# Changing a minibinder against a TlpA family protein

The target is a TlpA disulfide reductase family protein from Bacillaceae, possibly a single domain of it.

Target sequence: MEQTPSFCLKKYRTDESICLTDYKEKPVLIHLWVAWCPDCIREIPLIEQFHRSISSDDFVILTVNVTGREGTTEQRDKFIKNLSLSVPVLIDEGTTVYDQFGCQSVPTTILLDRKHNIIETYTDRNRFQDILSGISKQLAIRKA

Starting minibinder sequence: NDFAEVIEELFEMGDDEAIIKLIQAVKDGRISRKEISIELLRKIFPNYSEEELEDLLEFFKAFFR

Computed backbone of the complex, before any changes:
């Protein structure tokens, strides 16, 4: 049986852990970021706005703050507070999840299908529209 | 006249923000999914290639099925 990447991470400022397996049979978008990165600062608000515009139980958005590549927790905490983020923020264990998904830069966005196979990886060389196109293809597949 | 109001707003914003606003307008019922045509998208995103416009149209078809 082929092993897909998986994880359980603590949710920002809670004792709650979220595991990828909590979202079985749902495609997942994972956005990995740090607060000092200008591209992350620009893209997180777009991810948040998109998250607020969807209400489908059929698609999941998670963000992962890559603590092993962060500058200071104070900078991260201020950024999260200023945006009043509703999209889940998970805290990486150093770079464990970042490395598990083969990320080479921040921001990196990973699209997982309903079996949580990696379908596409997006970096700062991609437009936000590229992410939306990937999402739409996963939503179109669900009937099978 | 919600359709006209939404379209006027879209012309005043950047491409990424305009896409998000259009998604919200369809979800909220201010614009019907069937009103999203390649011709409308070309007007909103005049610098997009035809391939980019077709990809965006396919997004709306899939997302609002």
């Amino acid at each position: 049986m082929e092993q897909t990447p998986s994880f359980c991470l603590k949710k920002y400022r809670t004792d709650e852990s979220i595991c990828l397996t909590d979202y079985k049979e749902k495609p997942v978008l994972i956005h990995l970021w740090v607060a000092w990165c200008p591209d992350c600062i620009r893209e997180i608000p777009l991810i948040e706005q998109f998250h607020r515009s969807i209400s489908s139980d059929d698609f999941v958005i998670l963000t992962v703050n890559v603590t092993g590549r962060e500058g200071t927790t104070e900078q991260r905490d201020k950024f999260i507070k200023n945006l009043s983020l509703s999209v889940p923020v998970l805290i990486d264990e150093g770079t464990t999840v970042y490395d598990q998904f083969g990320c080479q830069s921040v921001p990196t966005t990973i699209l997982l299908d309903r079996k949580h196979n990696i379908i596409e990886t997006y970096t700062d060389r991609n437009r936000f529209q590229d992410i939306l196109s990937g999402i739409s293809k996963q939503l179109a597949i669900r009937k099978a | 006249n919600d359709f006209a109001e939404v379209i006027e707003e879209l012309f005043e914003m950047g491409d990424d923000e305009a896409i998000i606003k259009l998604i919200q307008a369809v979800k909220d019922g201010r614009i019907s999914r069937k009103e999203i045509s390649i011709e409308l998208l070309r007007k909103i995103f005049p610098n997009y290639s035809e391939e980019e416009l077709e990809d965006l149209l396919e997004f709306f078809k899939a997302f609002f099925r």

All structures, and the direction of every change in binding, were predicted computationally and not confirmed by measurement.

## Round 1: I20Y

Incorporating I20Y was predicted to reduce affinity. The change put a larger, aromatic side chain into the binder's second helix. Neither version could be placed reliably on the target, so contacts could not explain the drop. The starting design remained the template, the best design so far on which each round was built.

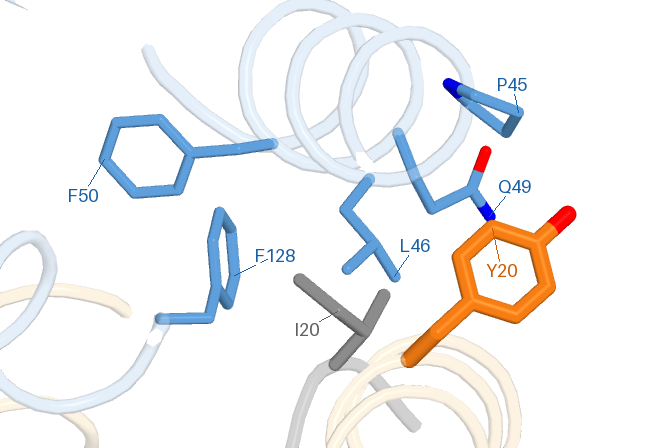
I20Y near target L46, Q49, F50 and F128, with the old side chain gray, the new one orange and target residues blue. Each close-up shows one of several predicted models, with close polar atoms joined by dashes; the description keeps to bonds found in a majority of the models.

## Round 2: Y48F/R65P

With Y48F/R65P applied, predicted binding was enhanced. The binder now took up a defined position, with its loop residue F48 against target R127 and Q129, while P65 at the chain's end made no lasting contact. Removing the tyrosine hydroxyl may have made that loop easier to bury, but neither change was tested alone. Both entered the template.

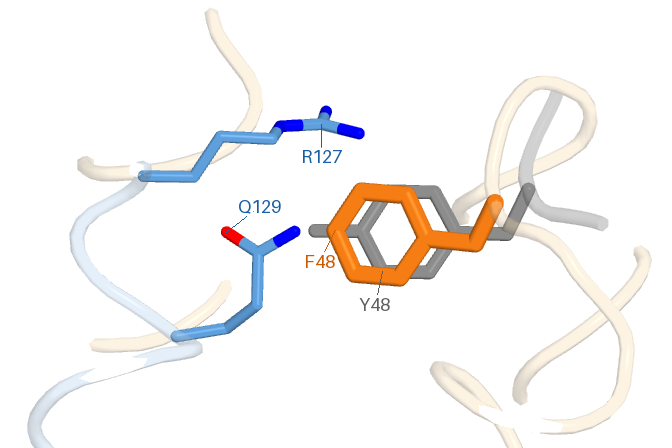
Y48F with target R127 and Q129.

## Round 3: E17L

E17L was evaluated for its effect on binding, and the prediction was neutral. In the second helix, E17 had only grazed target L46, and leucine merely brushed L46 and Q49. The position was probably too peripheral for a hydrophobic side chain to gain much. The template was kept.

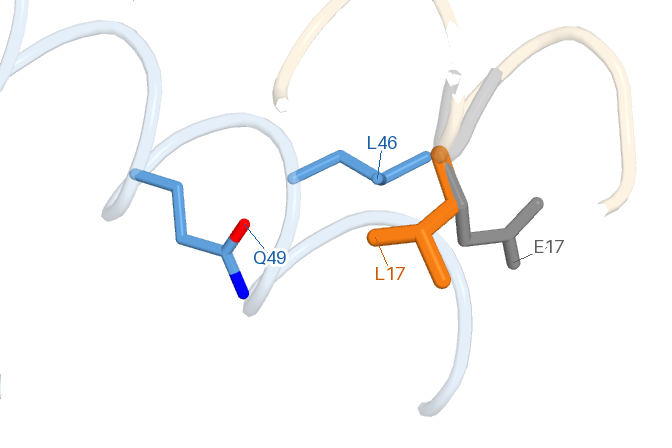
E17L with target L46 and Q49.

## Round 4: D16N/I23F/E52A

Incorporating D16N/I23F/E52A was predicted to reduce affinity sharply, and the binding mode became uncertain. In the second helix, D16 had rested against target L46 and F128, and I23 against target I54. In the fourth helix, E52 had formed a salt bridge with target R127, although it also lay near the like-charged D130. Lost charge or added bulk could have been responsible, and all three changes were discarded.

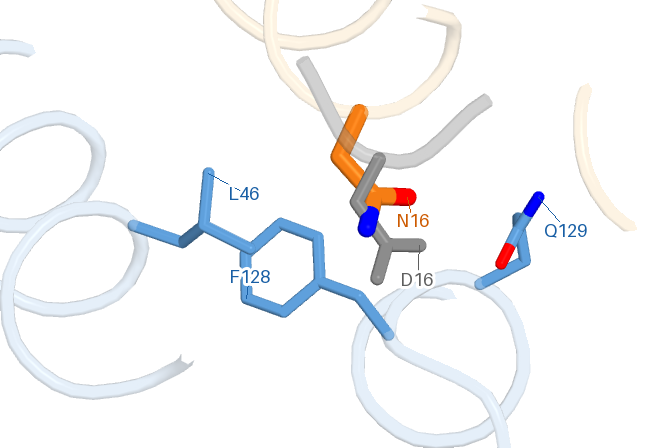
D16N with target L46, F128 and Q129.

## Round 5: E58F

With E58F applied, modelled binding improved. The glutamate in the fourth helix had made no persistent contact, whereas phenylalanine lay against S136, K137 and A140 of a target helix. Its ring probably covered the small serine and alanine and the hydrocarbon stem of the lysine. Binder F63 also gained contact with target I135. F58 joined the template.

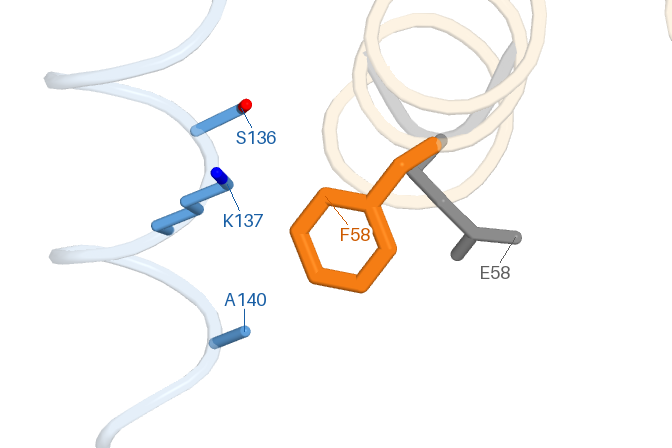
E58F with target S136, K137 and A140.

## Round 6: E52R/D55I/F63L

For E52R/D55I/F63L, the computed verdict was strongly unfavorable, and no dependable binding mode remained. All three changes fell in the fourth helix. E52R put a positive charge where a salt bridge to target R127 had been. D55I removed the acid that had paired with target K137 and touched S133. F63L shrank a side chain nestled among target I54, F59, I135, S136 and L139. Any of these could have hurt, and the template stood.

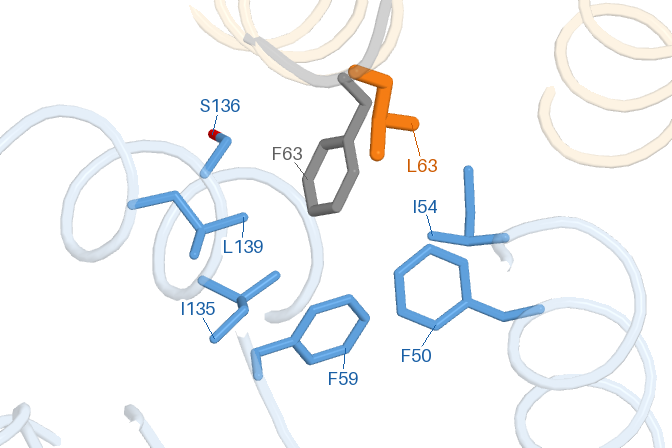
F63L, with the variant laid onto the earlier design's pose, among target F50, I54, F59, I135, S136 and L139.

## Round 7: K27Y

Incorporating K27Y was expected to weaken binding greatly. K27, in the second helix, had leaned on target S53, and with tyrosine the binder lost its defined placement. This polar spot may suit a flexible, positive side chain better than a rigid ring, although that modest contact hardly explained so large a drop. K27 stayed.

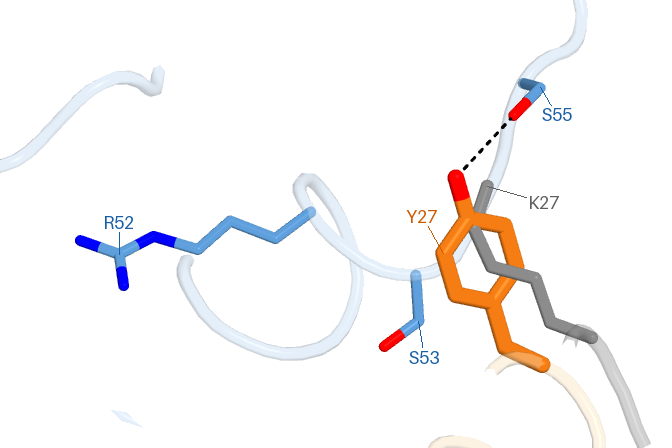
K27Y with target R52, S53 and S55.

## Round 8: D16Y

With D16Y applied, predicted binding was greatly reduced. In the current template, D16 formed a salt bridge with target R42 while touching L46 and F128. Tyrosine left the complex without a reliable arrangement, plausibly because it removed the charge and needed more room. The change was dropped.

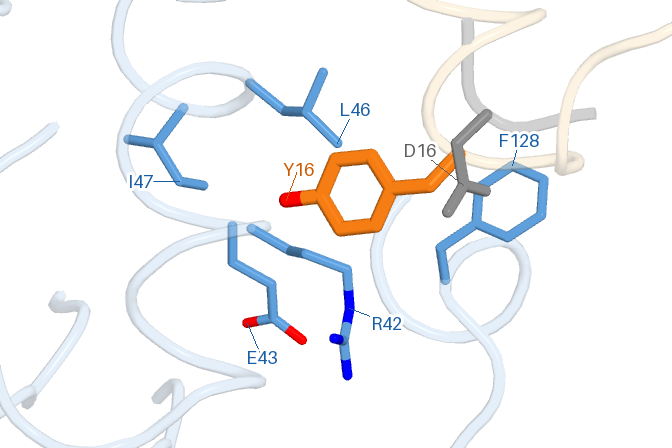
D16Y with target R42, L46 and F128.

## Round 9: E52A/F58H/F63L

E52A/F58H/F63L was assessed, and the prediction was strongly unfavorable, with no clear placement on the target. Alanine could not keep the salt bridge to target R127, histidine offered a smaller, more polar ring to target S136, K137 and A140, and leucine had less bulk for the hydrophobic patch around target I135. Their separate costs could not be untangled, and none was kept.

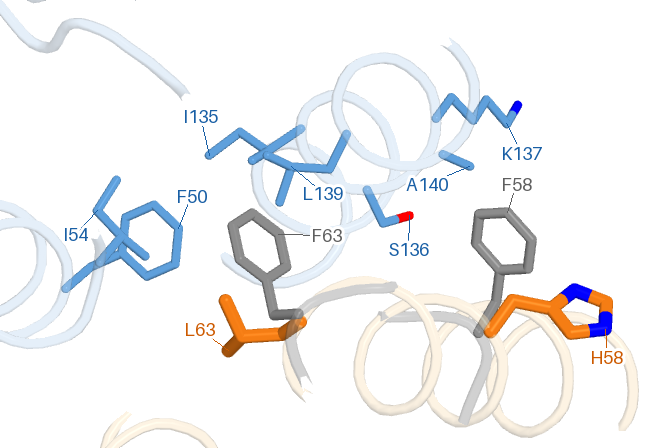
F63L and F58H with target F50, I54, I135, S136, K137, L139 and A140.

## Round 10: I19F/Q24N/F48Y

Incorporating I19F/Q24N/F48Y was predicted to lower affinity steeply, and the binder's position again became uncertain. In the second helix, I19 had touched target Q129, and Q24 had hydrogen-bonded to target S53, a reach that the shorter asparagine might not manage. F48Y restored the hydroxyl beside target R127 and Q129. The result fit a preference for F48 without proving one. The template was unchanged.

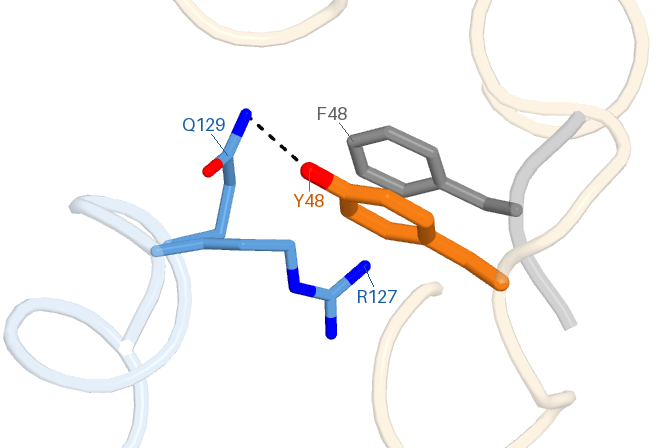
F48Y with target R127 and Q129.

## Round 11: D16F

With D16F applied, modelled binding fell markedly. The salt bridge to target R42 was no longer possible, and no trustworthy complex emerged. Since phenylalanine fared like tyrosine, the hydroxyl was unlikely to have been the problem. Despite the nearby hydrophobic L46 and F128 of the target, this position appeared to prefer a small acid, and D16 was retained.

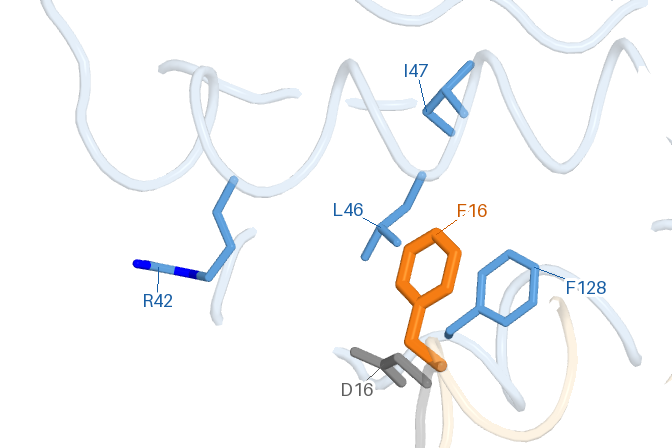
D16F with target R42, L46, I47 and F128.

## Round 12: A62I

A62I was evaluated, and the computed effect on binding was strongly favorable. Alanine in the fourth helix had only just reached target S136, while isoleucine settled against S136, L139 and A140. The larger, branched side chain probably filled spare space between F58 and F63 of the binder, extending their hydrophobic surface. I62 was carried forward.

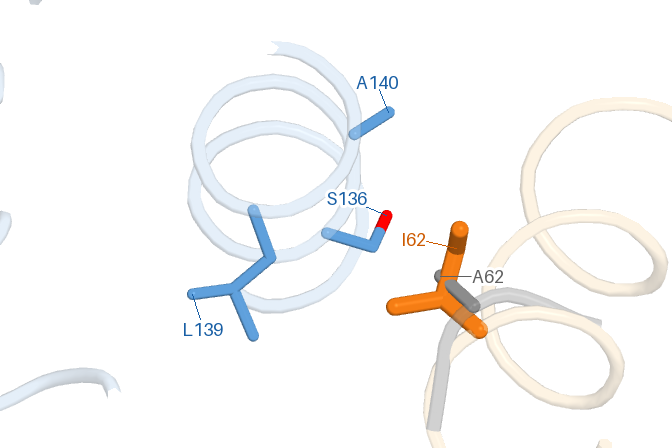
A62I with target S136, L139 and A140.

## Round 13: G14D/E17Q/E52D

Incorporating G14D/E17Q/E52D was predicted to boost affinity. Binder positions 14, in a loop, and 17 had lacked stable contacts. Now D14 lightly touched target R42, and Q17 skimmed target L46 and Q49. D52 preserved the salt bridge to target R127 with a shorter side chain. Meanwhile, binder K27 lost a hydrogen bond to the backbone of target R52, and binder D55 lost contact with target S133. An acid near R42 may have helped, but the contacts did not clearly account for the gain. All three changes entered the template.

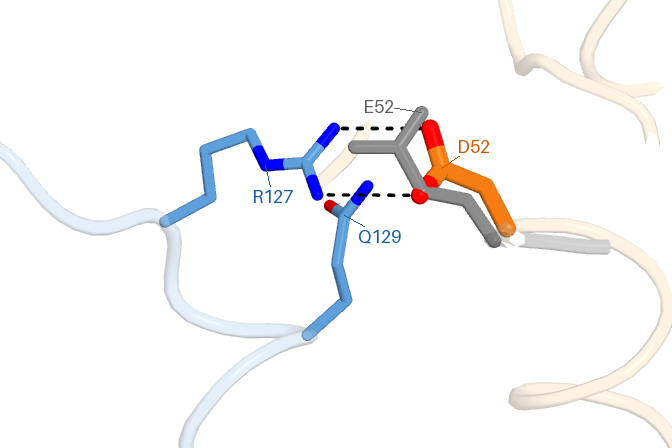
E52D with target R127 and Q129.

## Round 14: F63W

With F63W applied, predicted binding was reduced. Tryptophan kept contact with target I54, F59, I135 and L139, reached F50 and hydrogen-bonded to S136, and binder K27 regained its bond to the backbone of target R52. However, the binder's own F59 and I62 both came away from target S136. The larger ring may have displaced its neighbors at a cost that outweighed the new contacts. F63 stayed.

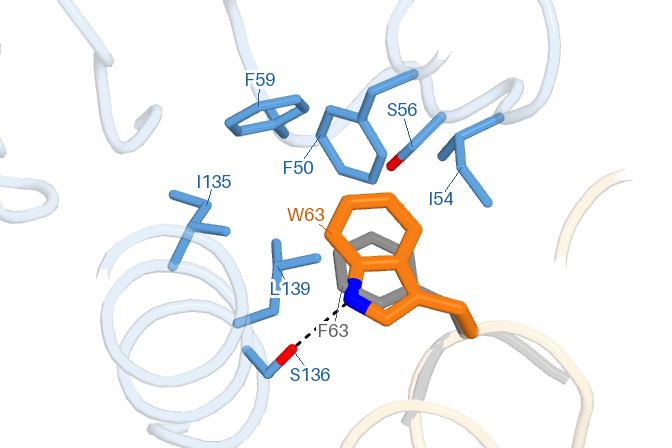
F63W with target F50, I54, F59, I135, S136 and L139.

## Round 15: I20V/Q24S/F58E

For I20V/Q24S/F58E, the predicted effect was unfavorable. V20 kept target Q49 and F128 but traded F50 for L46, and S24, like Q24, only brushed target Q49 and S53. E58 gave up the ring's contacts with target S136, K137 and A140.

Elsewhere, binder D16 gained a hydrogen bond to the backbone of target F128 but left L46, binder I23 reached target F50, and the backbone of binder D52 bonded to target Q129. Binder D55 lost its salt bridge to target K137, and binder F59 lost target S136. Given round 5, removing F58 probably contributed, though it was not isolated here. The template was retained.

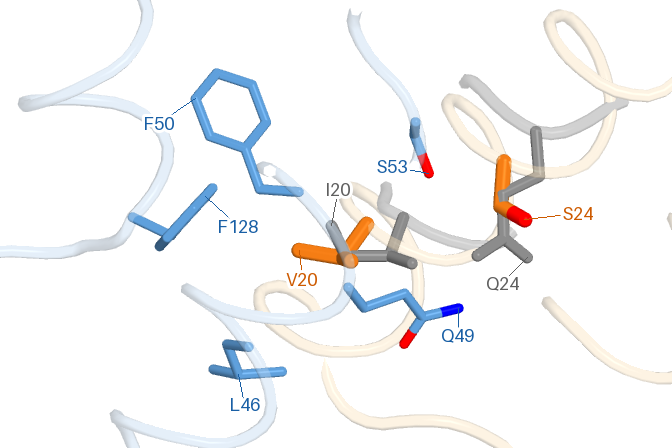
I20V and Q24S with target L46, Q49, F50, S53 and F128.

## Round 16: K27R

Incorporating K27R was predicted to leave affinity about the same. Arginine kept the contact with target S53 and hydrogen-bonded to the backbone of target R52, while binder I23 gained contact with target I54. Unlike tyrosine, another long, positive side chain was tolerated, but the added contacts brought no clear benefit. The template kept K27.

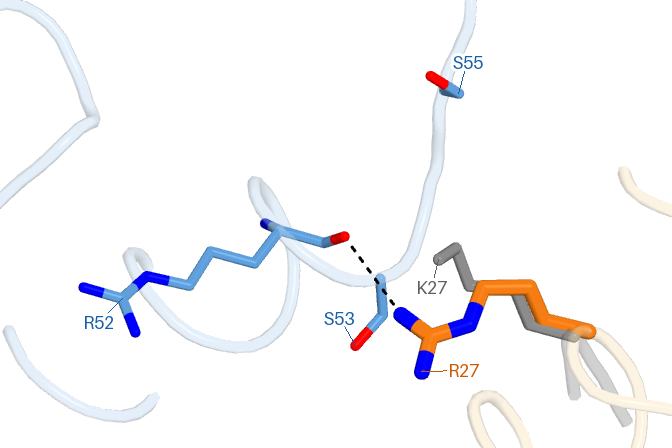
K27R with target R52, S53 and S55.

## The resulting design

The best design came from round 13 and carried G14D/E17Q/Y48F/E52D/E58F/A62I/R65P. It was predicted to bind far better than the starting design, with a confidently modelled interface.

Final sequence: NDFAEVIEELFEMDDDQAIIKLIQAVKDGRISRKEISIELLRKIFPNFSEEDLEDLLFFFKIFFP

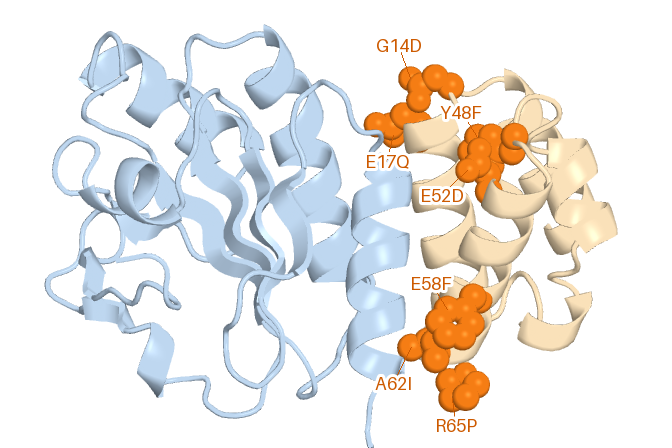
The whole final complex, with the target pale blue, the binder pale orange and side chains that differ from the start as orange spheres.

## What this target wants

The predictions favored a hydrophobic face on the binder's fourth helix. F58 and I62 covered the target helix from S136 to A140, and each improved predicted binding by itself. Binder F63 sat among target I54, F59, I135, S136 and L139, flanked by binder F59 on target F50, L132 and S136 and binder F64 on target I54. Binder I20 added contact with target Q49, F50 and F128, and binder F48 with target Q129.

Around this core, the predictions favored acids at binder positions 16, 52 and 55, paired with target R42, R127 and K137 respectively, although the last two were only changed in combinations. Lysine or arginine suited binder position 27, beside target S53.

The predictions argued against aromatic rings at binder positions 16 and 27, tryptophan at 63 and, less certainly, tyrosine at 20. Combinations that removed one of those acids, shrank F63 or replaced F58 also fared worse. Extra bulk appeared to pay where a residue fell short of nearby nonpolar surface, provided it did not disturb its neighbors.